The target was the Transcription regulator PadR N-terminal domain-containing protein from Eubacteriales.

Target sequence: MAMDKSLISGSTSMLILRLLEEKDMYGYEMIETLEAKSSNVFTLKAGTLYPLLHSLEEKKFLVSYESEVNGKIRKYYSITKGGKKYLQSKKEEWQEYQTAVLSVLNMA

Starting minibinder sequence: SKEEEMELIKERFMERVEASAKKEQERLAKENGVSELSKDDQVSVFEKYYIKYYDDYMKKIKAVQ

Folding the sequences together gives this model.
């Protein structure tokens, strides 16, 4: 089944924050981890990722810092306390939505 | 409209980032003797140019708002 683009884009912030809740990651690491955890249902391009990261950082839901990995400097992102609160709110909204949809569709 | 102008500014910004990143990715691949950089390195180059051009992009957006 082809996923609706508006459904996918609406959930991407929640998914990125969830990844960062597990550990700090740099850009490609997030892309790779999201694809692996979703069995490639969600794919993420750099052109979609970085505007999203920038928006979340402006809202203070995450911060960034530089760190070295295998001799290379990478920009890491870390979820903030505000980001965790926002993520929890979005997870609750999604659960309520999912439950309502399944009920109407009689798929409980 | 302001919304149409802002969307055009965003499109041009992303095109600039993508073009510069692709050019640098190709240059580094040739310099390193490979046909293409790893996905990890490609994304890092994209990030470099996204950051480099971001202030100019925001200046243009703010001028429209």
């Amino acid at each position: 089944m082809a996923m609706d683009k508006s459904l996918i884009s609406g959930s991407t912030s929640m998914l990125i924050l969830r990844l960062l809740e597990e550990k700090d990651m740099y850009g490609y690491e997030m892309i790779e981890t999201l694809e692996a955890k979703s069995s490639n249902v969600f794919t993420l391009k750099a052109g979609t990722l970085y505007p999203l990261l920038h928006s979340l950082e402006e809202k203070k839901f995450l911060v960034s810092y530089e760190s070295e990995v295998n001799g290379k400097i990478r920009k890491y992102y870390s979820i903030t306390k505000g980001g965790k609160k926002y993520l929890q709110s979005k997870k609750e909204e999604w659960q309520e939505y999912q439950t309502a949809v399944l009920s109407v569709l009689n798929m409980a | 409209s302001k919304e149409e102008e802002m969307e055009l500014i965003k499109e041009r910004f992303m095109e600039r980032v993508e073009a510069s990143a692709k050019k640098e990715q190709e240059r580094l691949a040739k310099e390193n003797g490979v046909s293409e950089l790893s996905k990890d390195d490609q994304v890092s180059v994209f990030e470099k140019y996204y950051i480099k051009y971001y202030d100019d992009y925001m200046k243009k957006i703010k001028a429209v708002q």

Every structure and every effect described here was computed, and none was measured.

## Variant 1: V43F

V43F enlarged Val43, on the binder's second helix, which rested against the target's Tyr28, Ile31 and Tyr50. The change sharply decreased the binder's predicted affinity, and the starting design remained the incumbent.

Phe43 kept target Ile31 but traded the tyrosines for Gly27, Ala46 and Leu49, while binder Asp40 lost its hydrogen bond to target Tyr26. In this sequence, the ring apparently found room only by disturbing neighbouring contacts.

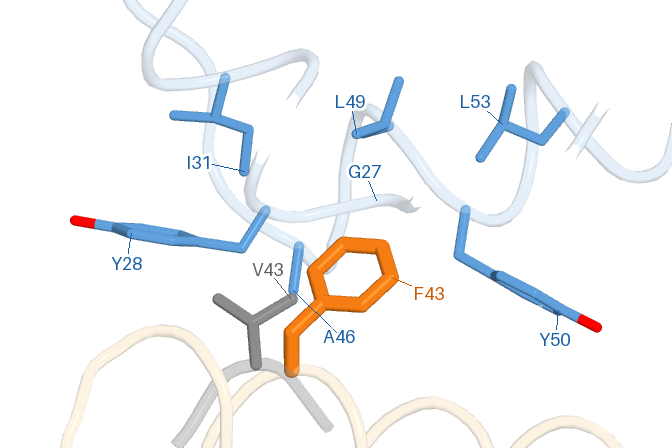
V43F, with the old side chain in gray, the new one in orange, and target residues including Tyr28, Ile31, Leu49 and Tyr50 in blue. Only one of the repeated predictions is pictured each time, with dashes for its possible hydrogen bonds; the text goes by what most predictions agree on, which may be fewer bonds.

## Variant 2: V43F and Y54S

The same edit at Val43 was paired with Y54S. Binder Tyr54 had leaned on target His54 and hydrogen-bonded to both His54 and Glu58. For this variant, the interface was predicted to bind far worse than the incumbent's.

The binder could not be placed reliably. Serine probably lacked the reach to replace tyrosine, but V43F had been very damaging alone, so the cost of Y54S could not be separated out.

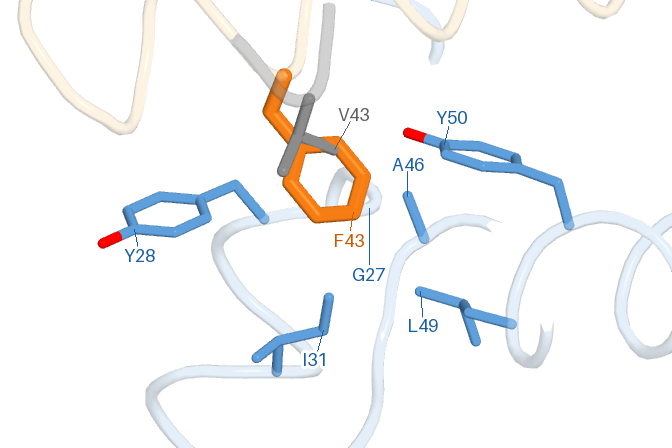
V43F among target residues including Tyr28, Ile31, Ala46 and Tyr50.

## Variant 3: F46L and I51V

F46L and I51V trimmed two hydrophobic side chains on the second helix. Phe46 had covered the target's Ala46, Gly47 and Tyr50, and Ile51 had touched its Lys75. Under these edits, the modelled interface became much weaker.

No dependable arrangement of the complex emerged. Lost packing was a plausible cause, although neither edit could be singled out.

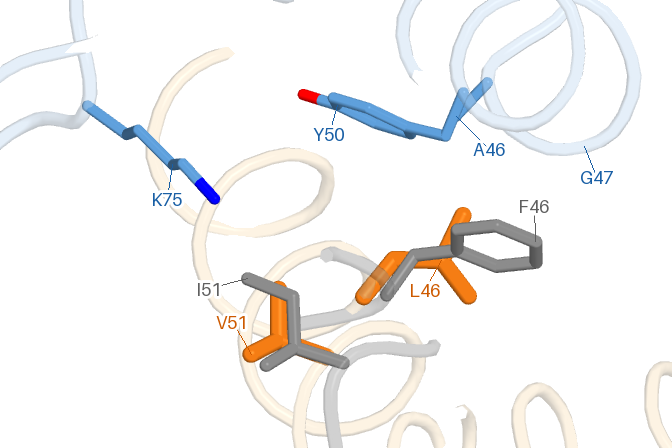
F46L and I51V beside target Ala46, Gly47, Tyr50 and Lys75.

## Variant 4: E47F

E47F replaced binder Glu47, which lay against target Tyr50 and Lys75 and hydrogen-bonded to Tyr77. The prediction was a probable impairment, and a large one.

The binder's position became uncertain. Phenylalanine offers neither a hydrogen-bonding group for a tyrosine hydroxyl nor a charge to complement lysine, which may have made it a poor match for this patch.

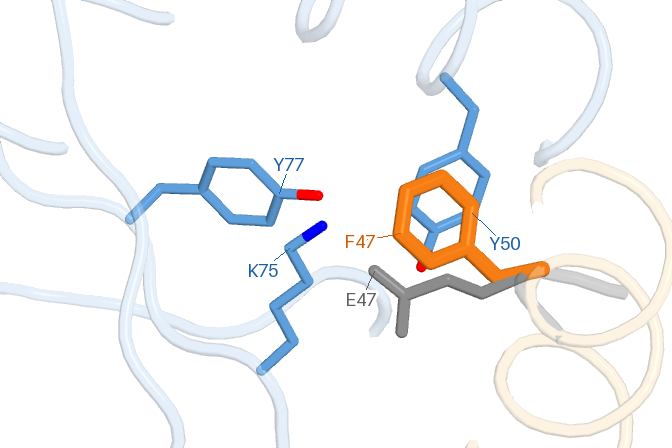
E47F laid onto the earlier design's pose, with target Tyr50, Lys75 and Tyr77.

## Variant 5: K23A

K23A shortened Lys23, a residue on the binder's first helix that had no lasting contact with the target. The change did not appreciably alter predicted affinity and was not kept.

Ala23 did not engage the target either, so the position probably contributed little to recognition.

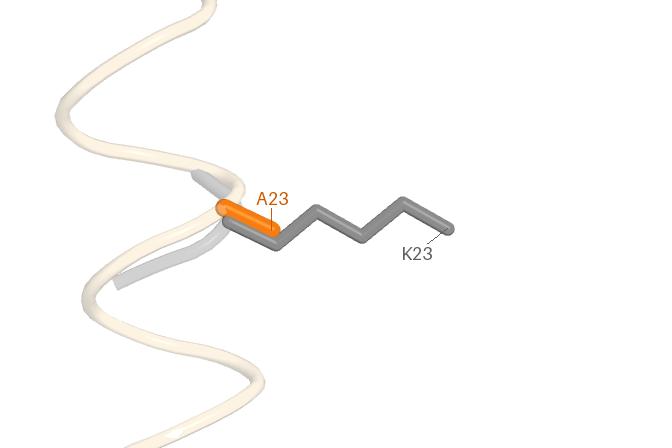
K23A, with no target residue near enough to be drawn.

## Variant 6: D40S

D40S removed a negative charge from the second helix. Asp40 had sat against target Tyr26 and Tyr28, with a hydrogen bond to Tyr26 and a salt bridge to Arg74. This variant was predicted to bind worse, leaving the starting design in place.

Ser40 still touched target Tyr28 and could hydrogen-bond to Arg74, but it no longer reached Tyr26. A short, neutral hydroxyl seemed only a partial substitute for the carboxylate.

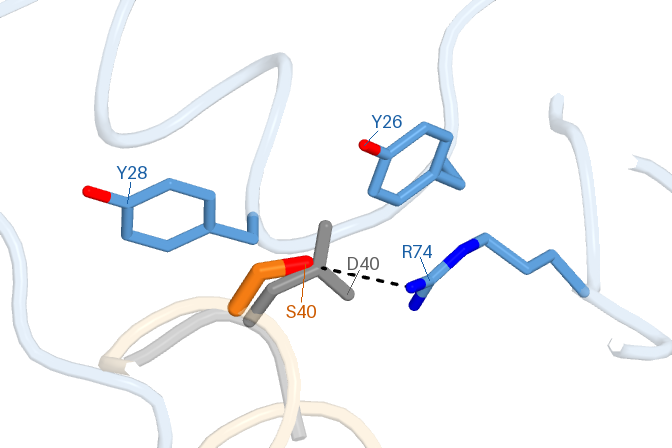
D40S next to target Tyr26, Tyr28 and Arg74.

## Variant 7: I51Y

I51Y put an aromatic side chain where binder Ile51 had touched target Lys75. Under this edit, the computed interface became stronger, and the variant became the incumbent.

Tyr51 preserved the Lys75 contact and added a hydrogen bond to target Tyr77, while binder Glu47 moved its own hydrogen bond from Tyr77 to target Tyr50. Binder Asp41 lost its salt bridge to target Arg74, and Ser44 its hydrogen bond to the same residue. A ring able to lie along lysine while presenting a hydroxyl apparently outweighed those losses.

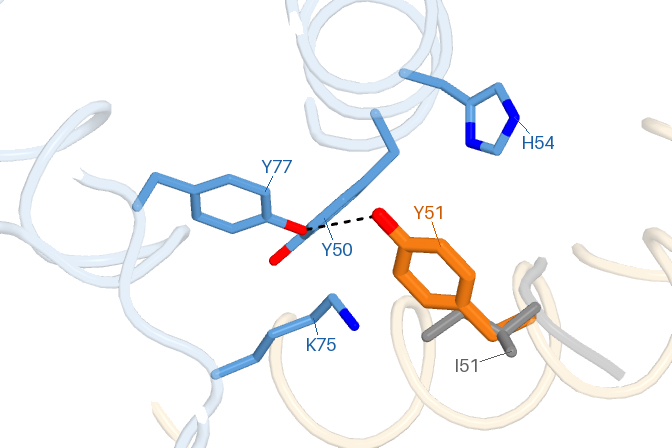
I51Y with target Tyr50, His54, Lys75 and Tyr77.

## Variant 8: F46M

With I51Y carried forward, F46M replaced the binder ring that covered target Ala46, Gly47 and Tyr50. The computed outcome was a probable impairment, and the edit was dropped.

Met46 held on to Ala46 alone. Binder Val43 also reached that alanine, and Ser44 regained its hydrogen bond to target Arg74, without making up the difference. Glycine leaves the backbone exposed, and a flat ring probably covered that surface better than a flexible chain did.

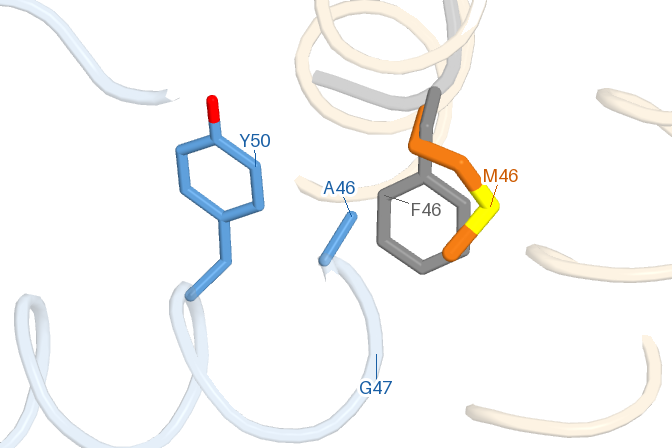
F46M beside target Ala46, Gly47 and Tyr50.

## Variant 9: D41E and S44Y

D41E lengthened binder Asp41, which formed a salt bridge with target Lys72, and S44Y enlarged Ser44, which only grazed Lys72 and Arg74. Together the changes left predicted affinity about the same, and neither was kept.

Tyr44 settled against both basic side chains, whereas Glu41 lost the salt bridge and made only glancing contact with Lys72. A gain in packing may have cancelled a loss in charge pairing.

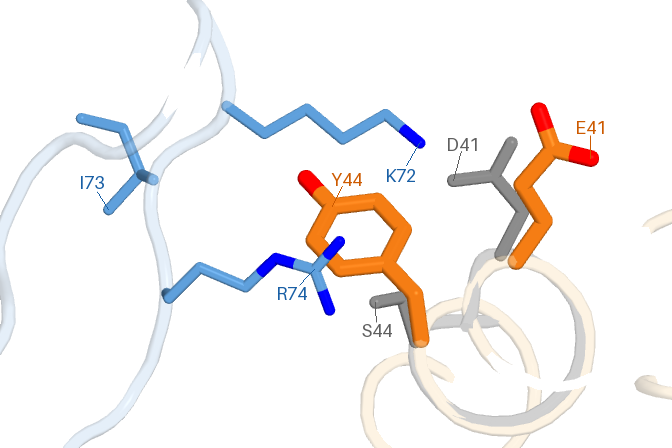
D41E and S44Y near target Lys72, Ile73 and Arg74.

## Variant 10: M14Y

M14Y altered Met14, which reached from the binder's first helix to target Gly47. For this variant, the interface was expected to bind worse, so methionine stayed.

Tyr14 met target Pro51 instead, and binder Asp41 and Ser44 recovered their interactions with target Arg74. These contacts did not clearly explain the decline.

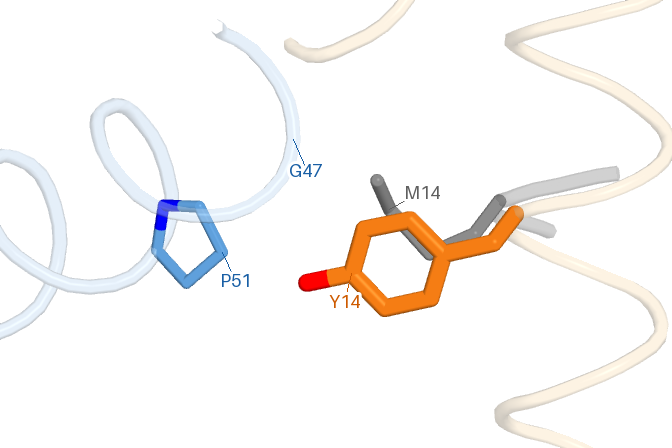
M14Y with target Gly47 and Pro51.

## Variant 11: E47V

E47V replaced binder Glu47, which in the incumbent touched target Tyr50 and Lys75 and hydrogen-bonded to that tyrosine. Under this edit, the predicted interface became far weaker, and glutamate was retained.

There was no trustworthy placement from which to read new contacts. Both a small and a large hydrophobic residue had now fared badly here, suggesting a need for glutamate's polar, charged tip.

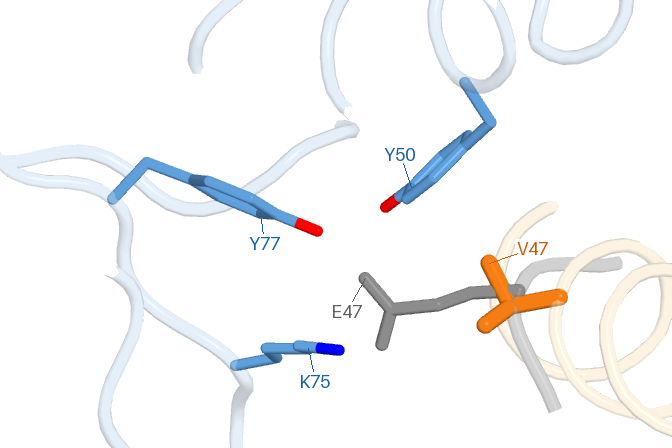
E47V near target Tyr50, Lys75 and Tyr77.

## Variant 12: Y51W

Y51W enlarged binder Tyr51, which lay along target Lys75 and hydrogen-bonded to Tyr77. The modelled effect on binding was a probable impairment, and the incumbent stood.

Trp51 left those partners for target His54, and binder Glu47 lost its hydrogen bond to target Tyr50. Aromatic character alone seemed insufficient, since the bulkier indole could not present a polar group in the way tyrosine did.

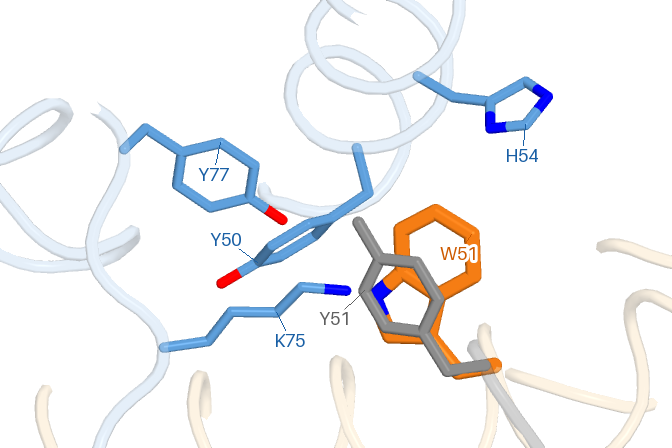
Y51W among target Tyr50, His54, Lys75 and Tyr77.

## Variant 13: V43F alongside Tyr51

V43F was now made in the incumbent carrying I51Y, where Val43 still rested on target Tyr28, Ile31 and Tyr50. The change increased predicted affinity, and the design with both edits became the incumbent.

Phe43 kept all of valine's partners, added target Lys45, Ala46 and Leu49, and hydrogen-bonded through its backbone to target Tyr50. Binder Glu47 switched its hydrogen bond from that tyrosine back to Tyr77, and binder Met14 gained contact with target Pro51.

Only position 51 distinguished this sequence from variant 1, so the effect of V43F depended on that residue. Tyr51 may have seated the helix so that the ring could extend the existing packing without displacing it. An edit rejected in one background can therefore deserve another test in the next.

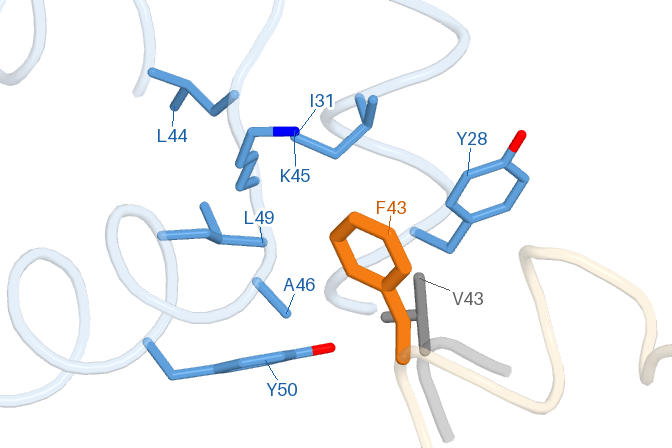
V43F with target residues including Tyr28, Ile31, Lys45, Ala46, Leu49 and Tyr50.

## Variant 14: S44D and Y57F

S44D placed a charge at binder Ser44, which only brushed target Tyr50 and Arg74. Y57F removed the hydroxyl from binder Tyr57, which had no persistent target contact. This variant was predicted to bind better, and both edits passed into the incumbent.

Asp44 formed a salt bridge with target Arg74, as did binder Asp41. Binder Asp40 gave up that arginine and regained its packing and hydrogen bond with target Tyr26. Further along, binder Tyr51 lost contact with target Lys75, and binder Tyr54 lost its hydrogen bond to target Glu58. Since Phe57 did not engage the target, the new charge pairing was the likelier cause, though neither edit was tested alone.

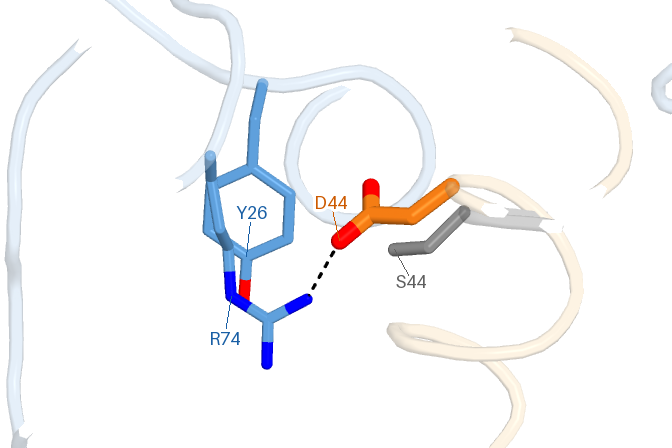
S44D with target Tyr26 and Arg74.

## Variant 15: K39L and Y50I

K39L replaced binder Lys39, which leaned on target Tyr28. Y50I replaced the binder's Tyr50, which lay against the target's Tyr50, Pro51 and His54 and hydrogen-bonded to the histidine. Under these edits, the computed interface became much weaker, and both were discarded.

The complex could not be modelled with confidence. Losing tyrosine's ring and hydroxyl was a plausible cause, but K39L may also have contributed.

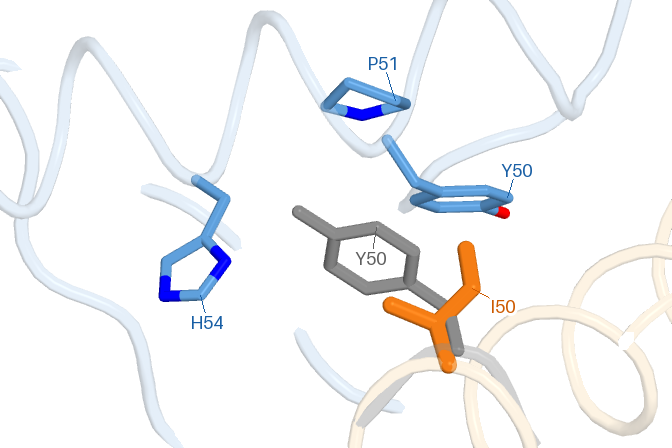
Y50I laid onto the earlier design's pose, with target Tyr50, Pro51 and His54.

## Variant 16: F43Y

F43Y added a hydroxyl to binder Phe43, which nestled among target Tyr28, Ile31, Lys45, Ala46, Leu49 and Tyr50. The prediction was a probable wash, so phenylalanine stayed.

Tyr43 gained a hydrogen bond to the backbone of target Leu44 and lost its packing against Lys45 and Leu49, with its other contacts intact. The gain and the loss probably offset each other.

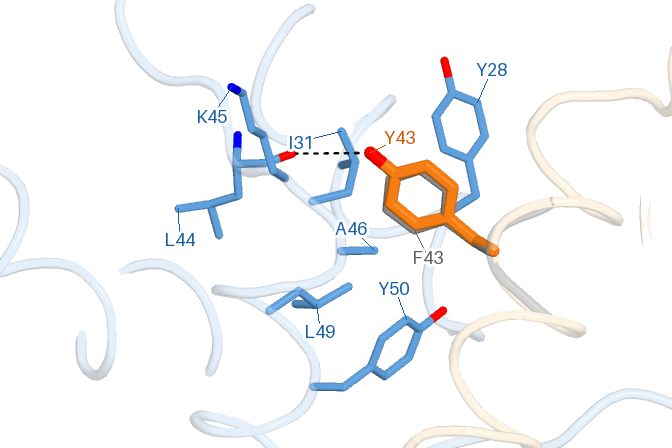
F43Y with target residues including Tyr28, Ile31, Leu44, Lys45 and Leu49.

## The final design and what the target wants

The best design came from variant 14. It carried V43F, S44D, I51Y and Y57F, and was predicted to bind far better than the start, with a confidently modelled interface.

Final sequence: SKEEEMELIKERFMERVEASAKKEQERLAKENGVSELSKDDQFDVFEKYYYKYYDDFMKKIKAVQ

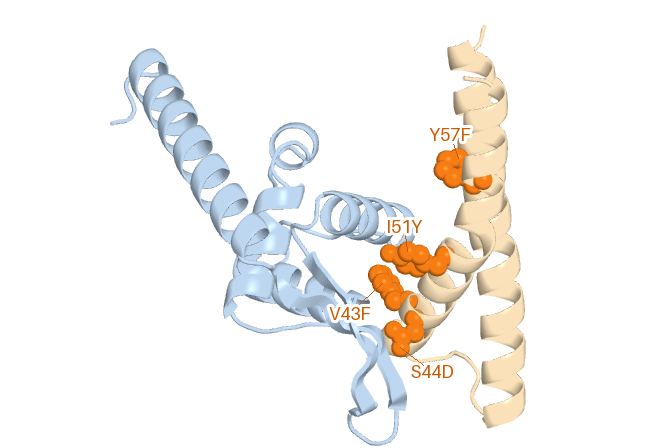
The whole final complex, with the target in pale blue, the binder in pale orange, and side chains that differ from the start as orange spheres.

The predictions favored an interface carried by the binder's second helix, with acidic residues toward one end. Asp41 and Asp44 paired with the basic patch at target Lys72 and Arg74, Asp40 hydrogen-bonded to target Tyr26, and Lys39 rested on target Tyr28.

In the middle, they favored phenylalanine or tyrosine at binder position 43, against target Tyr28, Ile31 and Tyr50, although a ring helped there only with Tyr51 present. Position 46 preferred phenylalanine over target Gly47, and position 47 preferred glutamate beside target Lys75 and Tyr77. Beyond these, binder Tyr50, Tyr51 and Tyr54 ended up gathered around target His54.

The predictions argued most clearly against hydrophobic residues at binder position 47, and also against serine at 40, methionine at 46, tryptophan at 51 and tyrosine at 14. Removing the rings at 50 and 54 looked risky too, but that evidence came only from paired edits.